Q: The target is a response regulatory domain-containing protein from Flavobacterium, and the binder is a nanobody. Residues are numbered sequentially along each chain.

Target sequence: MEVLNKMKKGLVYDNQKYFSRFLKYEFEQEFDFNVCRNFDYFDQKLNDYSVIIFVIYSEDEIFDFISVYKKGIPVIVCSFNKIILEKLKKMEDISVLDTSSLRSELIIELRNFFNFSIPQYVQK

Starting nanobody, the first parent sequence: EVQLVESGGGQVETGGSLRLSCQASGSISDLLAVAWFRQRPGKEREFVATIIIEYDITTYGSSVKGRFTISRDNAKSTVYLQMNSLKPEDTAVYYCYAIKGSTPSWGQGTQVTVSS

This is the structural model for those sequences.
């Protein structure tokens, strides 16, 4: 039942560019990532994306996440900030990634999330 | 769409306290999140605080953290913003904001004025 498919579309919210560059580099064969930086009003159709990756640097950016949060599209929230991570882990319908982890661990965790959450995801 | 009505604004001296209220037209438990924003004179609207309703998760803007507390009363269908240790730079129109499903709603705003 495997279907060879074009690259999946991913949406990345990242007000700084470090983690989104890592994502684009490591997963360039699997995703076409659209990166949004200064969140204010976002009228993009979210259901065009297979995954949302939301990078949060400060507690006030949690509101930015909630403003665009949509059920039915896989969401992973990424942060260096342990206080933010602890708050978000209470939410049952999102996955949370600690970006202070080793690069190899980040890749494994992201691939596990993609495999679990994205229909017809194929690691390349 | 949720109807939101803010109240509790007014004038207070530096160091004082105020509690803002945001009454929603339906049940608070049906909302994903409720937030407070403010617009200071000559500035863009800025985030103040939010509560993610189902999980009771609260977050605050850096300029108000430690001084403001967001809370809710489901029985009264109301979300509160307790504002302590007020400063002149807290002078603004404060707006309530709610998300139900994916649909946002704004209140009309309430004026807070902090005098030196």

A: Every structure and every binding effect discussed here is computed, not measured, and any of them may be mistaken.

Q: The first candidate carries three replacements in CDR2: T50L, I52V and Y55N. How does it fare?

A: The predicted effect is strongly negative, so the parent sequence stays. In the parent, T50 sits against target F63 and I52 against target I66. Y55 rests on target K90 and M91, and its side chain hydrogen-bonds to the backbone of E92. The candidate has no binding pose the model trusts, so none of these contacts can be assumed to survive. One likely factor is that N55 is smaller than tyrosine and has no aromatic ring to cover M91.

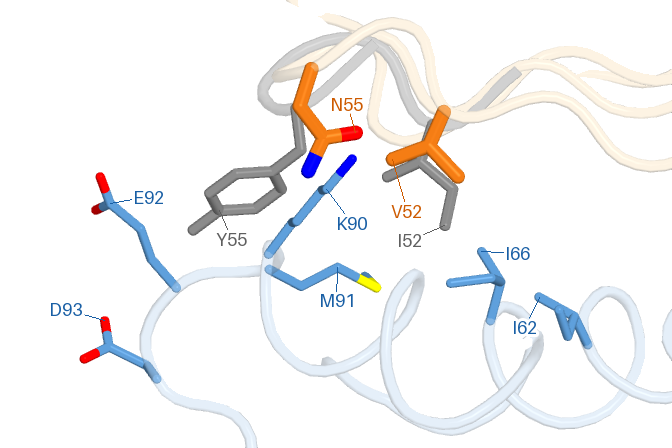
Close-up of Y55N and I52V, with the old side chains in gray, the new ones in orange, and target residues including I66, M91 and E92 in blue. Dashes in these pictures mark polar contacts in a single prediction; only those that persist from model to model count as bonds in the text.

Q: What about Y55P with I57V, both in CDR2?

A: This candidate is predicted to be badly damaged, and neither replacement is kept. I57 normally lies against target K87, K90 and M91, beside the area Y55 covers. Again the model gives no dependable pose. Proline lacks both the ring and the hydroxyl of Y55, which probably hurts. Valine is only a little smaller than isoleucine, but its share of the loss can't be separated.

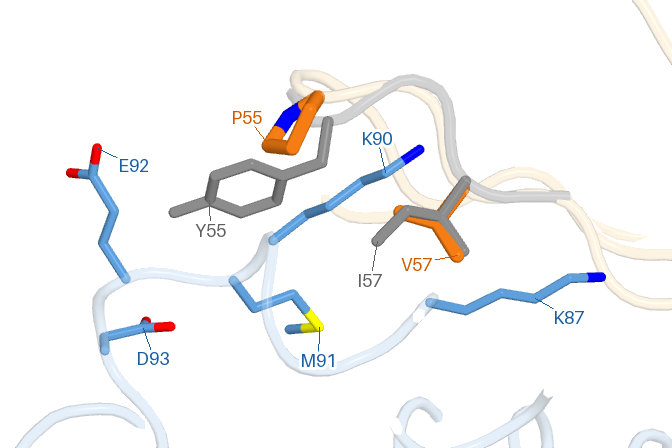
Close-up of Y55P and I57V laid onto the earlier design's pose, near target K87, K90, M91 and E92.

Q: Next come A33R in CDR1, I52Q in CDR2 and S102T in CDR3.

A: The calculation strongly disfavors the trio, and the parent sequence is unchanged. A33 only grazes target I66, while I52 sits firmly against it; S102 has no lasting contact with the target. With the replacements in place, no pose is reliable. A plausible reason is that charged arginine and polar glutamine are poor company for the greasy side chain of I66.

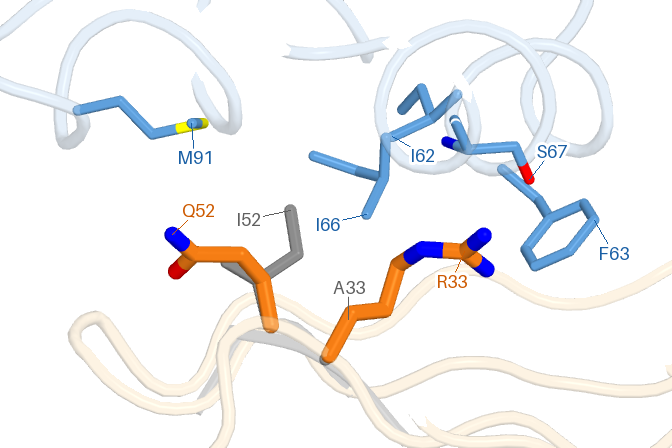
Close-up of A33R and I52Q laid onto the earlier design's pose, near target F63, I66 and S67.

Q: Now Y55S in CDR2, together with S102Q in CDR3?

A: It is less likely to bind, by the model, and both replacements are dropped. This time there is a pose to inspect. S55 just grazes target K90 and M91, and the hydrogen bond to the backbone of E92 is gone, probably because serine is too small to replace tyrosine here. Q102 makes only faint contact with target L46 and K70. I57 gains contact with target L88, but the binder's E54 now lies near target E92, two negative charges together.

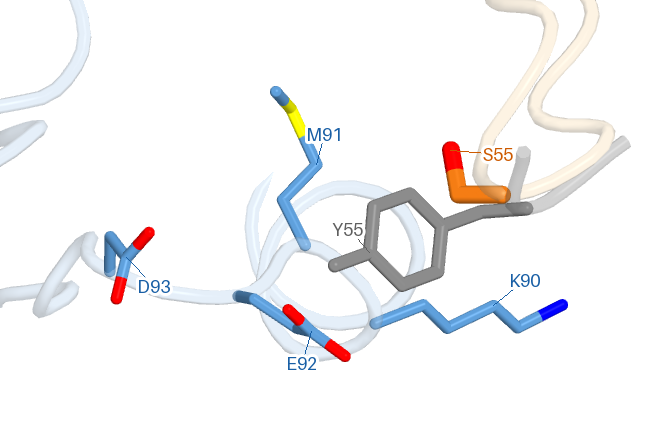
Close-up of Y55S, with target K90, M91, E92 and D93.

Q: Then L32I in CDR1, with Y97N and S102N in CDR3?

A: The model rates this one more likely to bind, and all three replacements enter the parent sequence. The contacts don't readily explain it. I32 keeps its hold on target I66 but gives up Y69. N97 merely grazes target F63, where Y97 had sat squarely against it, and I57 loses M91. The only addition at the replaced positions is a light touch of N102 on target K70.

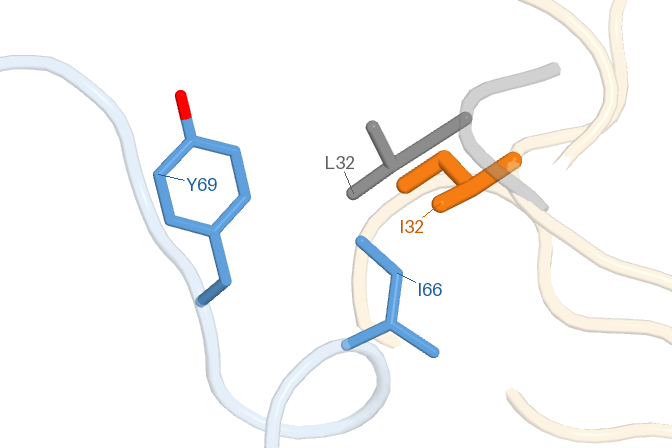
Close-up of L32I, with target I66 and Y69.

Q: From that new parent, two CDR2 replacements: I57L and T59R.

A: The pair is predicted to be highly damaging and is not carried forward. T59 lies against target E59 and I62, and I57 against K87 and K90; in the candidate no placement is trustworthy. Arginine could in principle attract the negative E59, but a long charged chain probably sits poorly beside oily I62. Nothing here shows how I57L would behave alone.

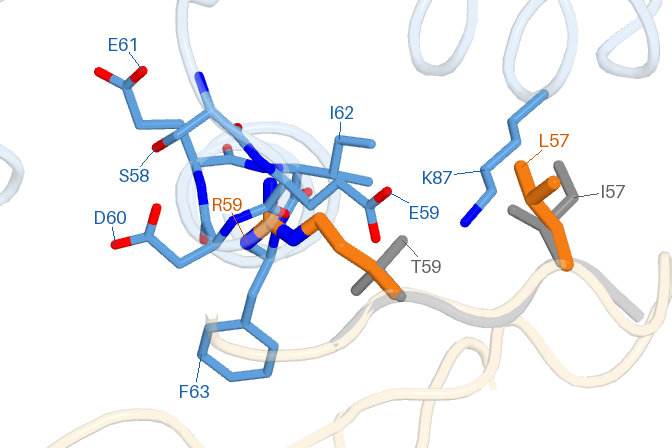
Close-up of T59R and I57L laid onto the earlier design's pose, near target E59, I62 and K87.

Q: T50S in CDR2 and P104N in CDR3?

A: Favored by the calculation: both replacements join the parent sequence. S50 still sits against target F63, so the smaller side chain costs no listed contact. N104 lightly touches target S67, where P104 had no steady partner. Nearby, A33 now meets F63 and I99 meets I66. Perhaps the smaller serine eases the fit around F63, though the two replacements were not tested apart.

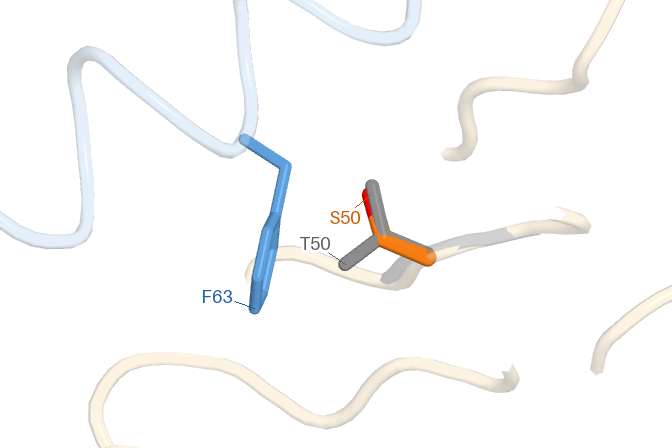
Close-up of T50S, with target F63.

Q: What do I32Y in CDR1 and N104T in CDR3 do to that parent?

A: The predicted effect is negative, and I32 and N104 remain. Y32 trades a glancing touch on target I66 for contact with K70, while T104 loses the light touch on S67. I99 also comes away from I66. The binder's K65 no longer sits near target K87, which should relieve some repulsion, but that is evidently not enough. The shift away from greasy I66 may be part of the cost.

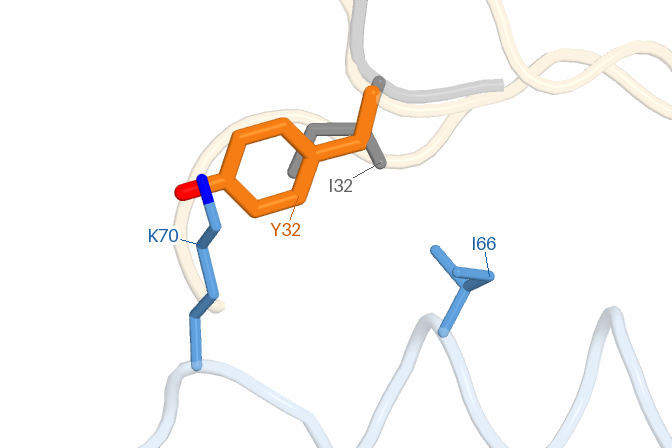
Close-up of I32Y, with target I66 and K70.

Q: A35F in CDR1, with I52L and Y55R in CDR2?

A: This candidate is far less likely to bind, by the model, and the parent sequence stands. A35 sits against target F63, I52 against I66, and Y55 against K90 and M91. All of that becomes uncertain, since no pose earns confidence. Y55R places a positive charge where the target already offers K90, so repulsion is one possible cause. The bulkier F35 may matter too.

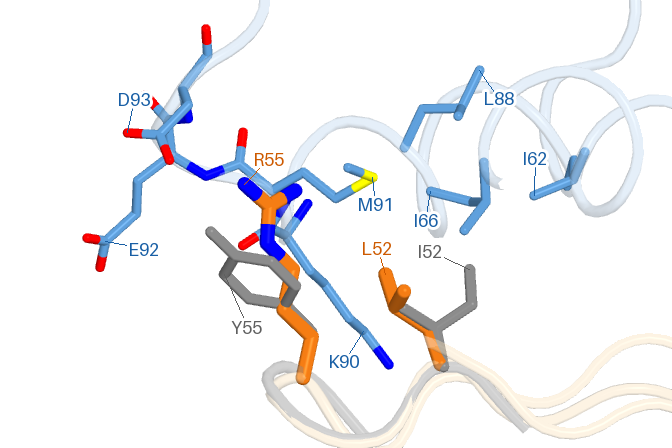
Close-up of Y55R and I52L laid onto the earlier design's pose, near target I66, K90 and M91.

Q: Consider A33T in CDR1, Y55F in CDR2 and N102D in CDR3.

A: The set is strongly disfavored, so none of it is kept, even though a pose exists and some contacts look attractive. T33 touches target F63 and I66, D102 forms a salt bridge with K71, and E54 forms one with K70. Against that, F55 keeps M91 but loses K90, N102's hydrogen bond to K70 disappears, and I99 leaves I66. F55 retains the ring but lacks tyrosine's polar hydroxyl, which may contribute.

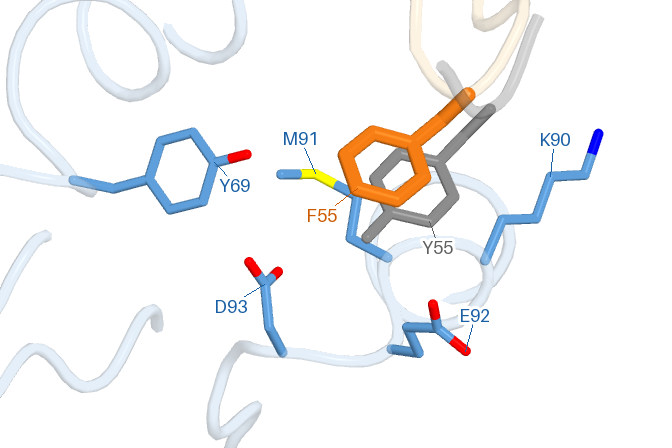
Close-up of Y55F, with target K90, M91, E92 and D93.

Q: S50T in CDR2, with N97Y and N102L in CDR3? The first two restore starting residues.

A: They are predicted to be damaging together, and the parent sequence keeps S50, N97 and N102. T50 still meets target F63, and Y97 regains full contact with it. L102 gives up the hydrogen bond to K70, instead resting on K71 and bonding to it through its own backbone. Elsewhere, Y60 loses its backbone hydrogen bond to target E59, I57 loses K90, and E54 comes near D93, a pairing of like charges that probably doesn't help.

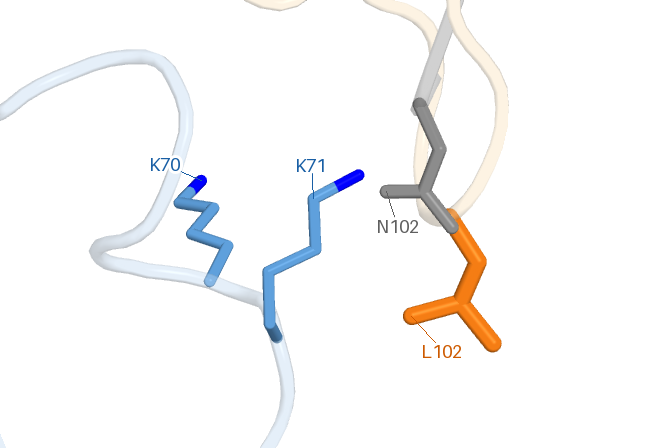
Close-up of N102L, with target K70 and K71.

Q: S50T again, now with T58S in CDR2 and N97H in CDR3?

A: Less likely to bind, by the model; the parent sequence holds. T50 keeps F63, and S58 keeps the hydrogen bond from its backbone to target K87. H97 touches target F42 and F63, I32 reaches Y69 and K70, and E54 pairs with K70. The listed losses are A33's contact with F63 and I99's with I66. On balance, the contacts don't account for the result.

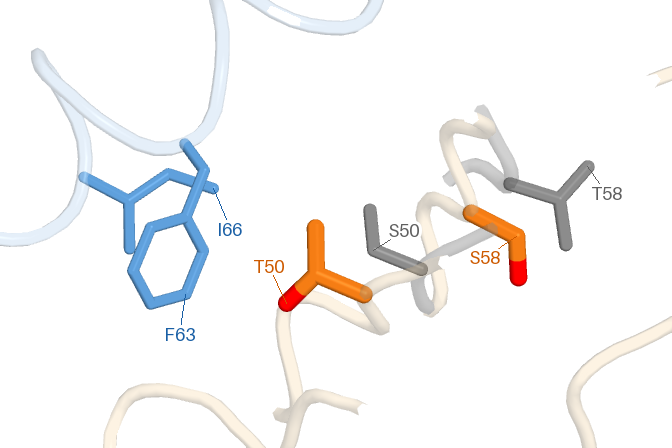
Close-up of T58S and S50T, with target F63 and I66.

Q: Three CDR2 replacements next: E54K, I57L and T59L.

A: The predicted effect is positive, and all three are carried forward. K54 forms a salt bridge with target D93, where E54 had no steady partner. L57 sits against K87 and M91, and L59 keeps E59 and I62 while adding F63. Y55 gains D93 but loses K90, and I99 loses I66. Opposite charge at 54 and a larger greasy side chain at 59 plausibly help, though their shares are unknown.

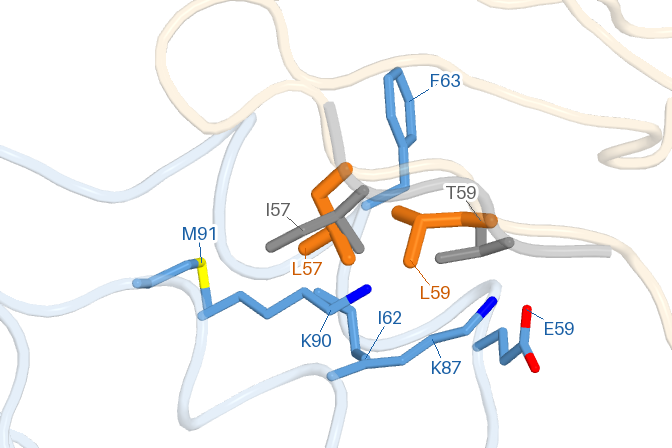
Close-up of T59L and I57L, with target E59, I62, F63, K87 and M91.

Q: How does that parent take L59I in CDR2, with I99V and N102S in CDR3?

A: Poorly: the calculation disfavors the candidate, and all three positions stay as they were. I59 retains target E59, I62 and F63, and S102 touches K70 as lightly as N102 did. The visible difference is V99, which keeps F63 but loses S67, perhaps because valine is smaller. That is a thin explanation for the drop.

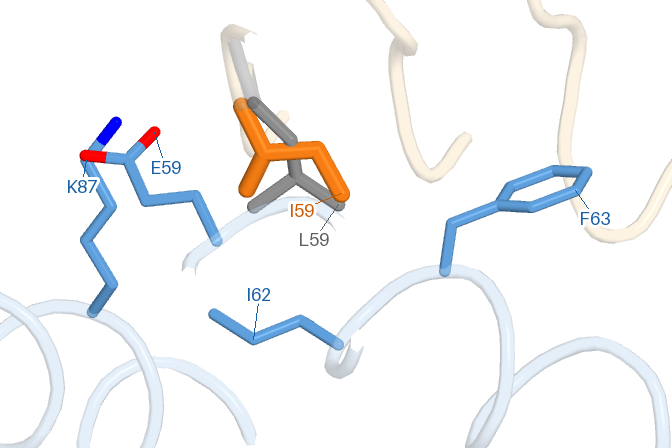
Close-up of L59I, with target E59, I62 and F63.

Q: And I32T in CDR1, L57N in CDR2 and N102L in CDR3?

A: Predicted to be severely damaging, so nothing is carried over. T32 grazes target I66 much as I32 did, and L102 skims I62's neighbors further along, V68, K70 and K71, as well as S67. The clearest change is at 57: N57 hydrogen-bonds to the backbone of K87 and rests on K90, but loses the contact with M91. A polar side chain probably repays too little for the greasy one it replaces.

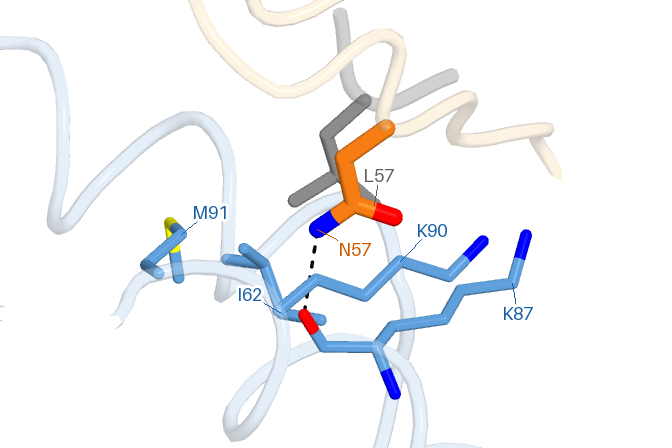
Close-up of L57N, with target K87, K90 and M91.

Q: Last, I52S, L57Y and L59V, all in CDR2?

A: By the model, this candidate is much less likely to bind, and the parent sequence is retained. I52 had rested on target I66, L57 on K87 and M91, and L59 on E59, I62 and F63. With all three replaced, the model finds no pose worth trusting. Small, polar S52 is a likely weakness beside I66, but the others can't be cleared.

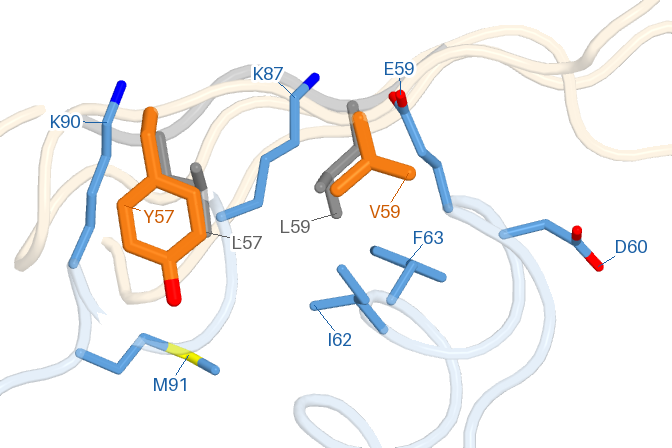
Close-up of L57Y and L59V laid onto the earlier design's pose, near target E59, I62, F63, K87 and M91.

Q: Which sequence is the overall best, then?

A: The one from the candidate with E54K, I57L and T59L. It also carries L32I, T50S, Y97N, S102N and P104N, and it is predicted to be far better than the starting nanobody, with a confident interface.

Final nanobody: EVQLVESGGGQVETGGSLRLSCQASGSISDLIAVAWFRQRPGKEREFVASIIIKYDLTLYGSSVKGRFTISRDNAKSTVYLQMNSLKPEDTAVYYCNAIKGNTNSWGQGTQVTVSS

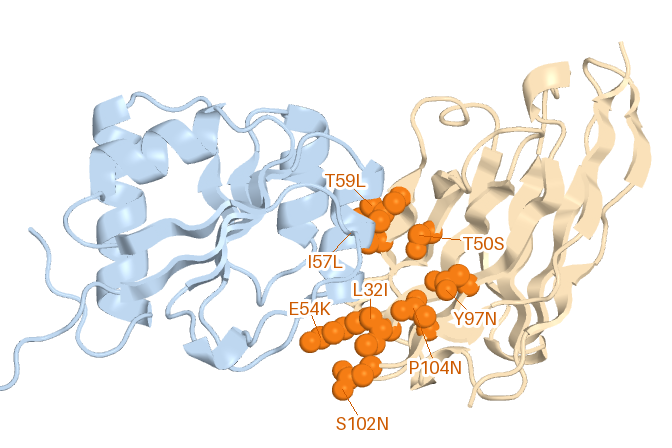
The whole final complex, with the target in pale blue, the nanobody in pale orange, and the side chains that differ from the start as orange spheres.

Q: What does this target want from a binder?

A: The predictions favor a greasy center with matched charges around it. Target F63 and I66 form the core, met by the binder's A35, F37, F47, S50, I52 and I99. Small residues suit 35 and 50, and isoleucine suits 52: valine, leucine, glutamine and serine there all came in losing candidates.

Position 55 favors tyrosine, since asparagine, proline, serine, arginine and phenylalanine all appeared in losing sets. Positions 57 and 59 favor leucine in the final setting, over K87 and M91 and over E59, I62 and F63. At 54, lysine suits the acidic D93 better than glutamate does. The backbone bonds of T58 to K87 and Y60 to E59, and the salt bridge from K65 to E59, are worth preserving.

The things to avoid are polar or charged side chains facing I66, positive charge at 55 near K90, and negative charge near E92 and D93. Extra contacts alone are no guide, since several losing candidates gained some. At 97, asparagine fared better than tyrosine or histidine despite touching F63 less. Every candidate combined replacements, so each of these lessons is a lean, not a proof.